Annotated walk-through: redesigning a minibinder against a bacterial DUF559 domain-containing protein

The target is a DUF559 domain-containing protein from Bacteria.

Target sequence: MKSELERRFLQHLYETGRRLPDQAQPLLPDYPARPDFYYEEARACVFCDGPVHDQPEVRAEDDRVRGDLRDLGYRMIVIRYDQDLEEQTQKYADVFG

Starting binder sequence: MSERERRKRRAARLLRVMDEASRAGPRYYEAMREGRRRERAYADSLPEEERRVFHARVRALVNANPGLSDEEKLRVKNAYYDELLAELR

In silico complex, binder last:
């Protein structure tokens, strides 16, 4: 089941005048993964984690994927459903503006 | 065209892409998981320096096929991973 968090996050970026992603849901060229958003200049992958990502098997796969992507030189930004969107956005102002 | 209008069009385009991506079926996600399994199996056999070359070659393979759908790109990657894994035997 797909989370609505990624739509809420994109809406938040738009409404608050922040930098929009270059791509949504791209299949990465050098790794078989699909981040929710991608910022080219920062080489940043954004993952929006809804409650399903608290399940142990999902979390284990997330950890493997995100570790692999870091090894490839991608920056990882995780936006969680249970934290304030503006606080999370402000944390990465160098990417989101 | 104004900056505000460009932002609005970009946001709308991103939402449309997300809508289409939400229609991906379980075969697509299975292909991604299988790709990650194969990628790990091969990459783990390589020194770090060679991993960089390997990932650059995968990137080049995908970029040589810009007209393919995402599912087709996964199939191309998986075929390449299978070829590489066969060479390890």
């Amino acid at each position: 089941m797909k989370s609505e968090l990624e739509r809420r996050f994109l809406q938040h970026l738009y409404e608050t005048g922040r930098r929009l992603p270059d791509q949504a849901q791209p299949l990465l060229p050098d790794y078989p993964a699909r981040p929710d958003f991608y910022y080219e200049e920062a080489r940043a992958c954004v993952f929006c984690d809804g409650p399903v990502h608290d399940q142990p098997e999902v979390r284990a796969e997330d950890d493997r994927v995100r570790g692999d992507l870091r090894d490839l030189g991608y920056r990882m930004i995780v936006i969680r459903y249970d934290q304030d969107l503006e606080e999370q956005t402000q944390k990465y102002a160098d990417v989101f503006g | 065209m104004s900056e505000r209008e460009r932002r609005k069009r970009r946001a709308a385009r991103l939402l449309r892409v997300m809508d289409e991506a939400s229609r991906a079926g379980p075969r697509y996600y299975e292909a991604m998981r299988e790709g990650r399994r194969r990628e790990r199996a091969y990459a783990d056999s390589l020194p770090e320096e060679e991993r960089r070359v390997f990932h650059a070659r995968v990137r080049a393979l995908v970029n040589a096929n810009p007209g393919l759908s995402d599912e087709e790109k996964l199939r191309v990657k998986n075929a390449y991973y299978d070829e590489l894994l066969a060479e390890l035997r």

No laboratory measurements inform this account; the structures and the binding outcomes alike are computed predictions.

1. Our calculations indicate that M32V, tested on the starting design, strongly disfavors complex formation with the target. Position 32 lies in the binder's helix 2, where the original methionine rests against target residues Leu27, Pro32, Ala33 and Arg34, in a loop. With valine, the model no longer settles on a trustworthy arrangement of the two proteins, so no new contacts can be read. Valine is shorter than methionine, and it may not fill this mostly nonpolar site. The starting design remains the running best.

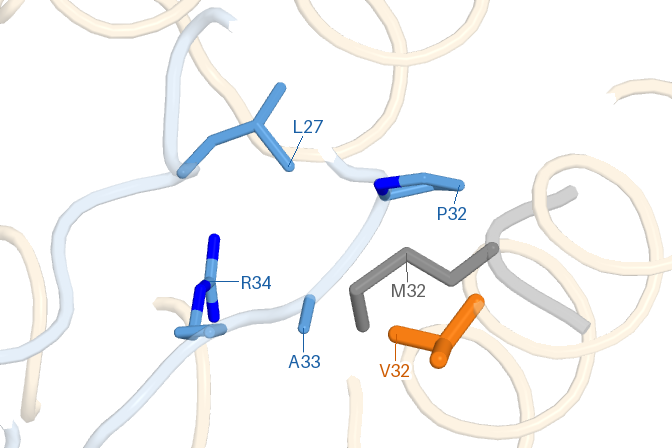
Close-up of M32V laid onto the earlier design's pose, with the old side chain in gray, the new one in orange, and target residues Leu27, Pro32, Ala33 and Arg34 in blue. Only one of the repeated predictions is pictured each time, with dashes for its possible hydrogen bonds; some don't hold up in repeat predictions, and the text doesn't count them.

2. The M32L/D70Q/E71A candidate is also built from the starting design. Toward the target, it is predicted to be the stronger binder. In helix 2, Leu32 keeps contact with target Pro32 and Ala33 but gives up Leu27 and Arg34. In helix 4, Asp70 had a salt bridge with target Arg34; Gln70 instead hydrogen-bonds to the backbone of Gln25, and it stays against Leu27. Position 71, also in helix 4, has no steady target contact before or after. Nearby, binder Glu39 gains contact with Pro32, while Arg36 loses its packing against Tyr31. One plausible reading is that an uncharged polar side chain suits position 70, but the three substitutions came together and the gain cannot be divided among them. All three are carried forward.

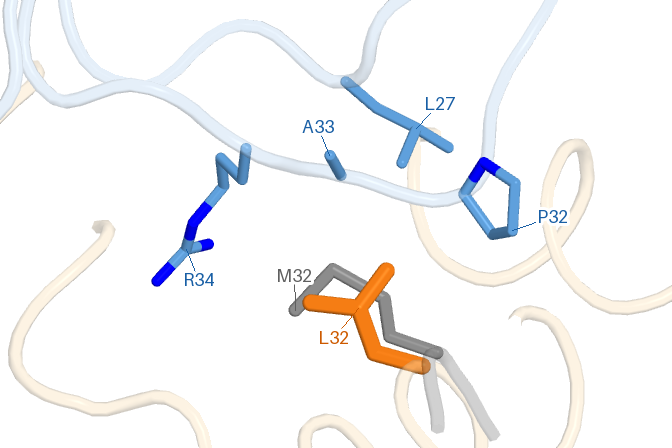
Close-up of M32L, with target residues Leu27, Pro32, Ala33 and Arg34.

3. With A21Y introduced, the binder is now predicted to bind the target much less readily. Residue 21 is in helix 1, and its small alanine sits against target Gln25. Once tyrosine replaces it, the predicted complex loses its definition and the new side chain's contacts cannot be trusted. Tyrosine is far larger than alanine, so crowding is a reasonable suspicion. Alanine stays.

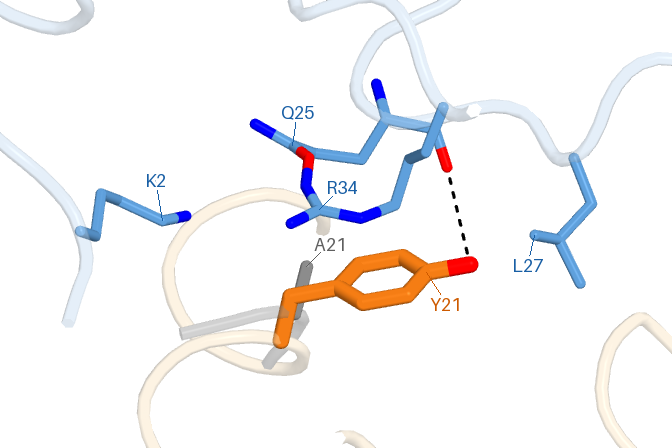
Close-up of A21Y, with target residues Lys2, Gln25, Leu27 and Arg34.

4. V17A in the binder is expected to raise affinity for the target. This helix 1 position faces target Ala24, on a strand. Valine packs against that residue; the smaller alanine only grazes it, along with neighboring Gln25. On contacts alone this looks like a loss, so the listed contacts do not explain the predicted gain. V17A joins the running best.

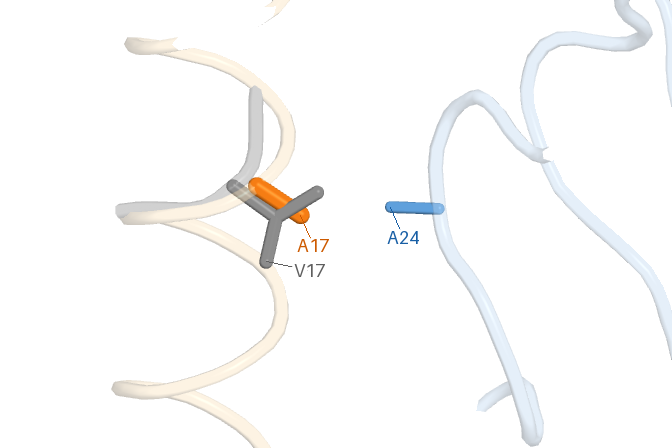
Close-up of V17A, with target residue Ala24.

5. The V58Y mutant should, by prediction, bind the target far less avidly than the running best. Val58, in helix 3, lies against target Asp30 in the loop. Tyr58 makes only marginal contact there, and its neighbors suffer: Arg59 no longer packs against Pro29 and Asp30, and Val62 leaves Pro29. A new salt bridge between binder Arg40 and target Glu61 does not make up for this. The larger aromatic ring probably disturbs the close fit of helix 3 against the loop. Valine is retained.

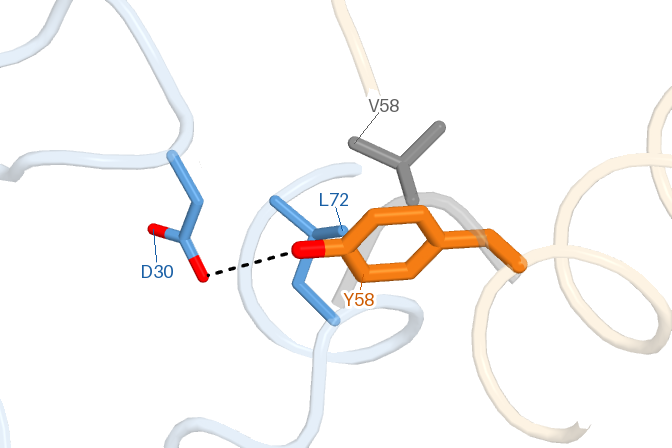
Close-up of V58Y, with the old binder laid onto the new pose and target residues Asp30 and Leu72 shown.

6. Y29M in the binder: likely on par with the running best, according to the model. In helix 2, Tyr29 hydrogen-bonds to target Arg34 and packs against it, whereas Met29 just brushes that arginine. Other contacts rearrange. Binder Arg40 trades a salt bridge with Asp68 for one with Glu61, Asp44 forms a salt bridge with Arg64, and Gln70 adds a hydrogen bond to the backbone of Leu27, while Lys77 loses its packing against Pro29. The new polar contacts may offset what tyrosine gave up. The substitution is not carried forward.

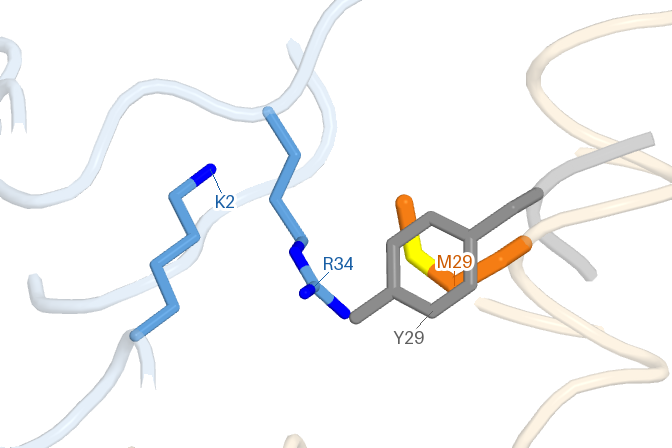
Close-up of Y29M, with target residues Lys2 and Arg34.

7. Our calculations indicate that R59E is neutral toward complex formation with the target. Arg59, in helix 3, packs against target Pro29 and Asp30 and forms a salt bridge with Asp30. Glu59 keeps the packing but places a negative charge near the negative Asp30. That should be unfavorable, yet the predicted outcome hardly moves, which suggests that the salt bridge contributes little overall. The running best keeps arginine.

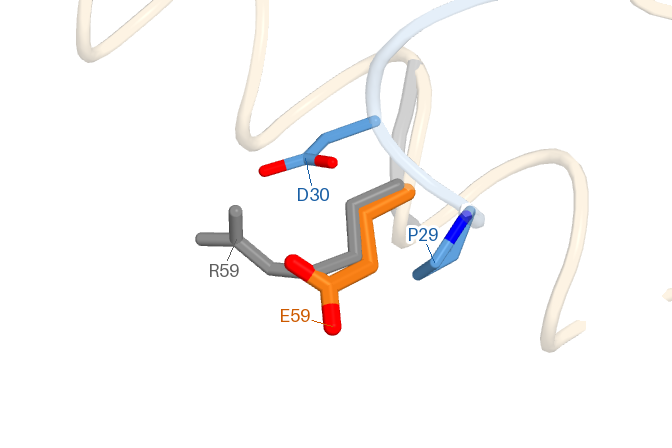
Close-up of R59E, with target residues Pro29 and Asp30.

8. The M18I candidate is built from the running best. Toward the target, it is predicted to be neither stronger nor weaker. Met18, in helix 1, touches target Glu6, Arg7, Ala24 and Phe37. Ile18 holds on to all of these except Ala24, which binder Ala17 now packs against instead. Both side chains are nonpolar and similar in size, which fits the unchanged result. Methionine remains.

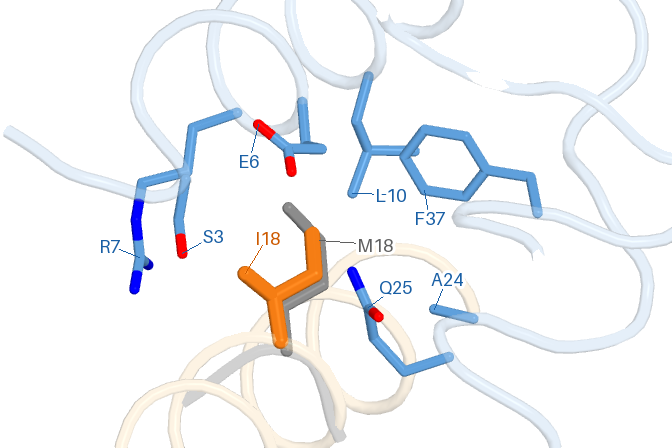
Close-up of M18I, with target residues Ser3, Glu6, Arg7, Leu10, Ala24, Gln25 and Phe37.

9. With K8I/Q70I/K77L introduced together, the binder is now predicted to bind the target much less readily. In helix 1, Ile8 packs against target Tyr14, which Lys8 only skimmed. In helix 4, Ile70 keeps Leu27 but loses glutamine's hydrogen bond to the backbone of Gln25. Also in helix 4, Lys77 had hydrogen-bonded to the backbone of Leu28 and Tyr31 and packed against Pro29; Leu77 makes no steady contact. Elsewhere, binder Ala11 leaves Tyr14, Tyr29 no longer packs against Arg34, and Arg36 loses its hydrogen bond to the backbone of Pro32. The lost polar contacts may matter, but this candidate cannot show which substitution does the harm. None is kept.

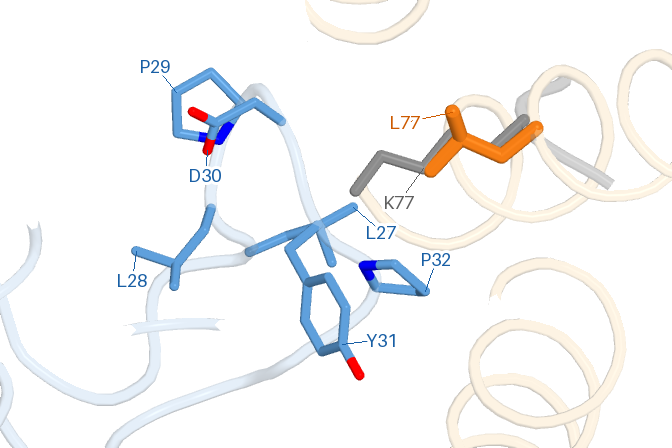
Close-up of K77L, with target residues Leu27, Leu28, Pro29, Asp30, Tyr31 and Pro32.

10. M18W in the binder is expected to lower affinity for the target by a large margin. Trp18 still packs against target Glu6 and Arg7 and adds Ser3 and Gln25, but it gives up Ala24 and Phe37. Binder Arg7 also loses Leu20, and Arg40 loses its salt bridge with Asp68. Tryptophan is much bulkier than methionine or isoleucine, and probably too large to sit comfortably here. Methionine stays.

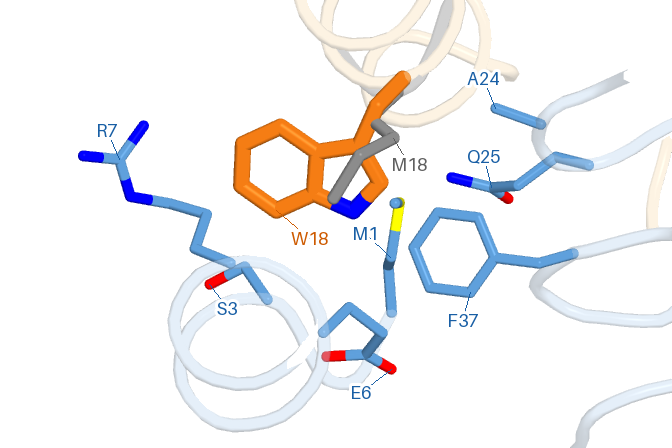
Close-up of M18W, with target residues Met1, Ser3, Glu6, Arg7, Ala24, Gln25 and Phe37.

11. The R13K mutant should, by prediction, bind the target just as the running best does. Arg13, in helix 1, hydrogen-bonds to the backbone of target Asp22. Lys13 has the same positive charge but no steady contact. The flat outcome suggests that this hydrogen bond is not essential. Arginine is kept.

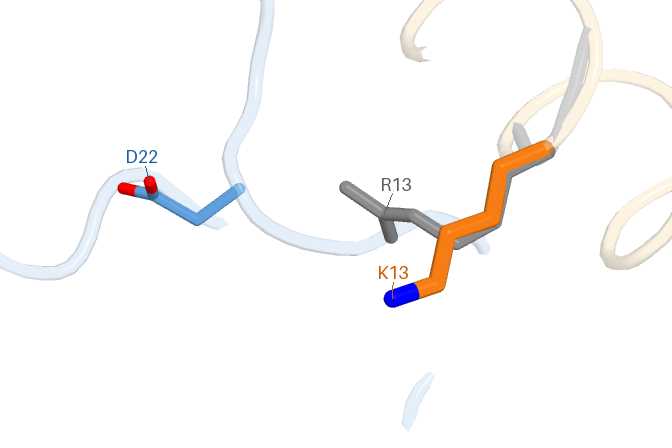
Close-up of R13K, with target residue Asp22.

12. A17S in the binder: likely on par with the running best, the model suggests. Ala17 only lightly meets target Ala24 and Gln25, while Ser17 packs against Ala24. Serine is nearly as small as alanine, so it is plausibly accommodated without much effect. Alanine remains.

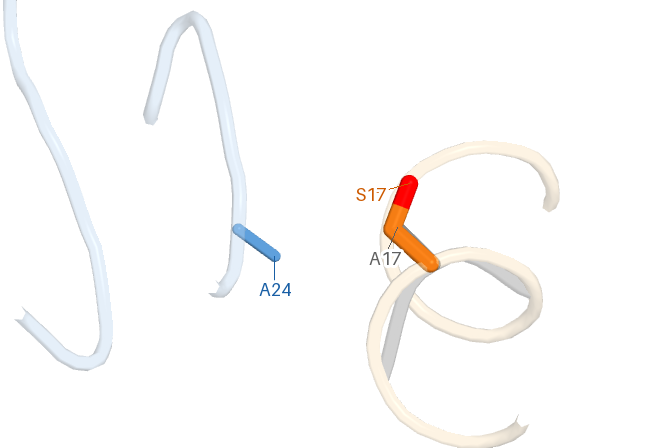
Close-up of A17S, with target residue Ala24.

13. Our calculations indicate that R10N/R13M/L74A disfavors complex formation with the target. In helix 1, Arg10 packs against target Leu20 and forms a salt bridge with Asp22; Asn10 scarcely meets Leu20. Met13 has only a faint contact with Asp22, in place of arginine's backbone hydrogen bond. In helix 4, Leu74 had slight contact with Leu27 and Pro32, and Ala74 has none. The whole binder also shifts: Tyr28 and Tyr29 turn from Arg34 toward Gln25, and Leu32 leaves Pro32. Losing the Arg10 salt bridge is a possible contributor, but the substitutions are not separated. The running best is unchanged.

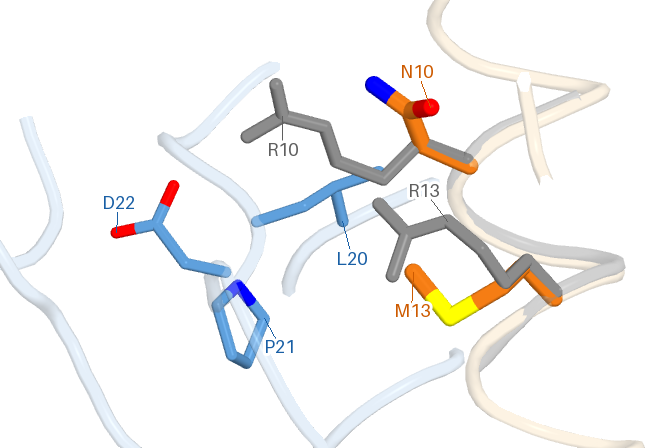
Close-up of R10N and R13M, with target residues Leu20, Pro21 and Asp22.

14. The A21D candidate is built from the running best. Toward the target, it is predicted to be much the weaker binder. Asp21 keeps alanine's contact with target Gln25 and even adds a salt bridge with Arg34. Gln70 gains contact with Pro26 and a hydrogen bond to the backbone of Leu27, while Tyr29 stops packing against Arg34 and Lys77 leaves Pro29. These contacts do not account for so large a drop. Alanine is retained.

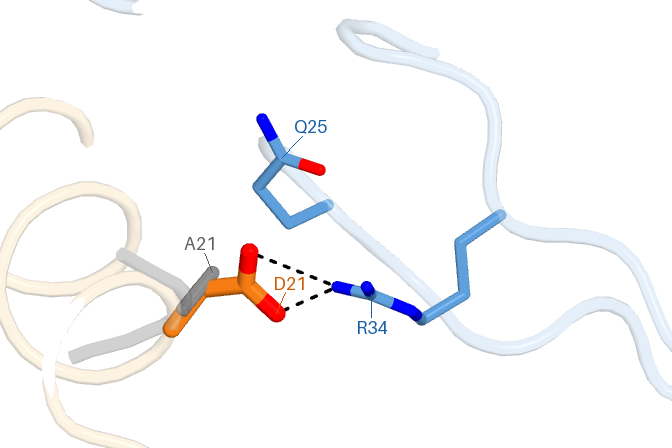
Close-up of A21D, with target residues Gln25 and Arg34.

15. With K77M introduced, the binder is now predicted to bind the target more readily. Lysine's hydrogen bonds to the backbone of target Leu28 and Tyr31 disappear, as does its packing against Pro29. In exchange, Met77 packs against Tyr31 and Pro32. A flexible, uncharged side chain probably suits this tyrosine and proline surface better than a charged one. K77M is carried forward.

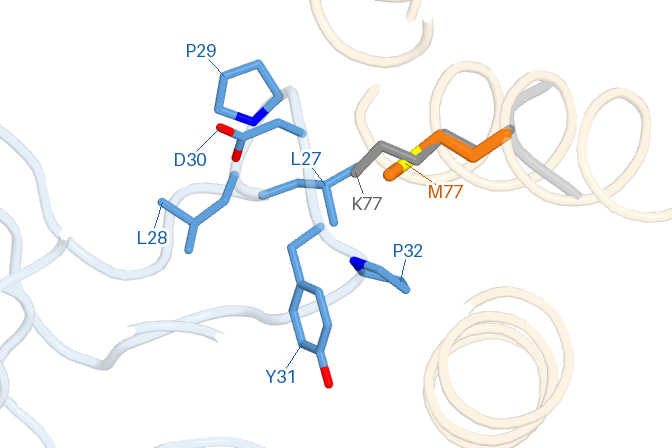
Close-up of K77M, with target residues Leu27, Leu28, Pro29, Asp30, Tyr31 and Pro32.

16. K8E in the binder is expected to leave affinity for the target intact. Lys8 and Glu8 alike touch target Tyr14 only lightly, so reversing the charge at this helix 1 position has little to act on. Lysine stays.

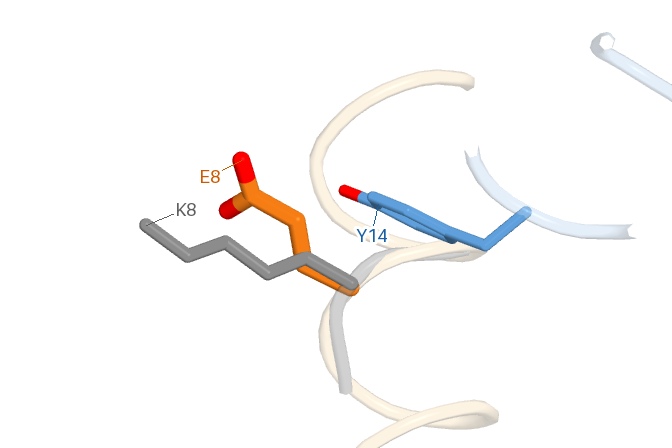
Close-up of K8E, with target residue Tyr14.

The overall best is therefore the candidate from trial 15, which carries M32L, D70Q, E71A, V17A and K77M. It is predicted to bind far better than the starting design.

Final binder sequence: MSERERRKRRAARLLRAMDEASRAGPRYYEALREGRRRERAYADSLPEEERRVFHARVRALVNANPGLSQAEKLRVMNAYYDELLAELR

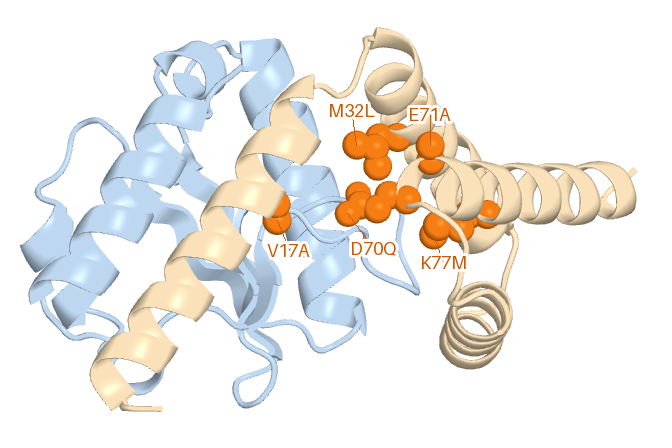
The whole final complex, with the target in pale blue, the binder in pale orange, and the side chains that differ from the start as orange spheres.

What this target wants from a binder

The predictions favor a binder that lines the target's Leu27 to Arg34 loop with well-fitted, mostly nonpolar side chains. At position 77, methionine is favored over lysine. At position 32, leucine is acceptable within a winning combination, while valine alone is strongly disfavored. Position 58 favors valine over tyrosine. Glutamine at 70 belongs to a favored combination and isoleucine to a disfavored one, so a preference for a polar side chain there is only tentative.

Along helix 1, the predictions favor small side chains at 17, where alanine improves on valine and serine matches alanine. Position 21 is best left as alanine, since both tyrosine and aspartate are costly. Position 18 accepts methionine or isoleucine, but not tryptophan. In the final model, Arg7, Arg10 and Arg36 make several polar contacts with the target. Keeping them is prudent, though only Arg10 was changed, and never alone.

Positions 8, 13, 29 and 59 tolerate the single substitutions tried, so they offer some freedom. The main things to avoid are bulky aromatics at 18, 21 and 58, and the assumption that an added salt bridge or hydrogen bond must help: A21D gains both and is still predicted to be much worse.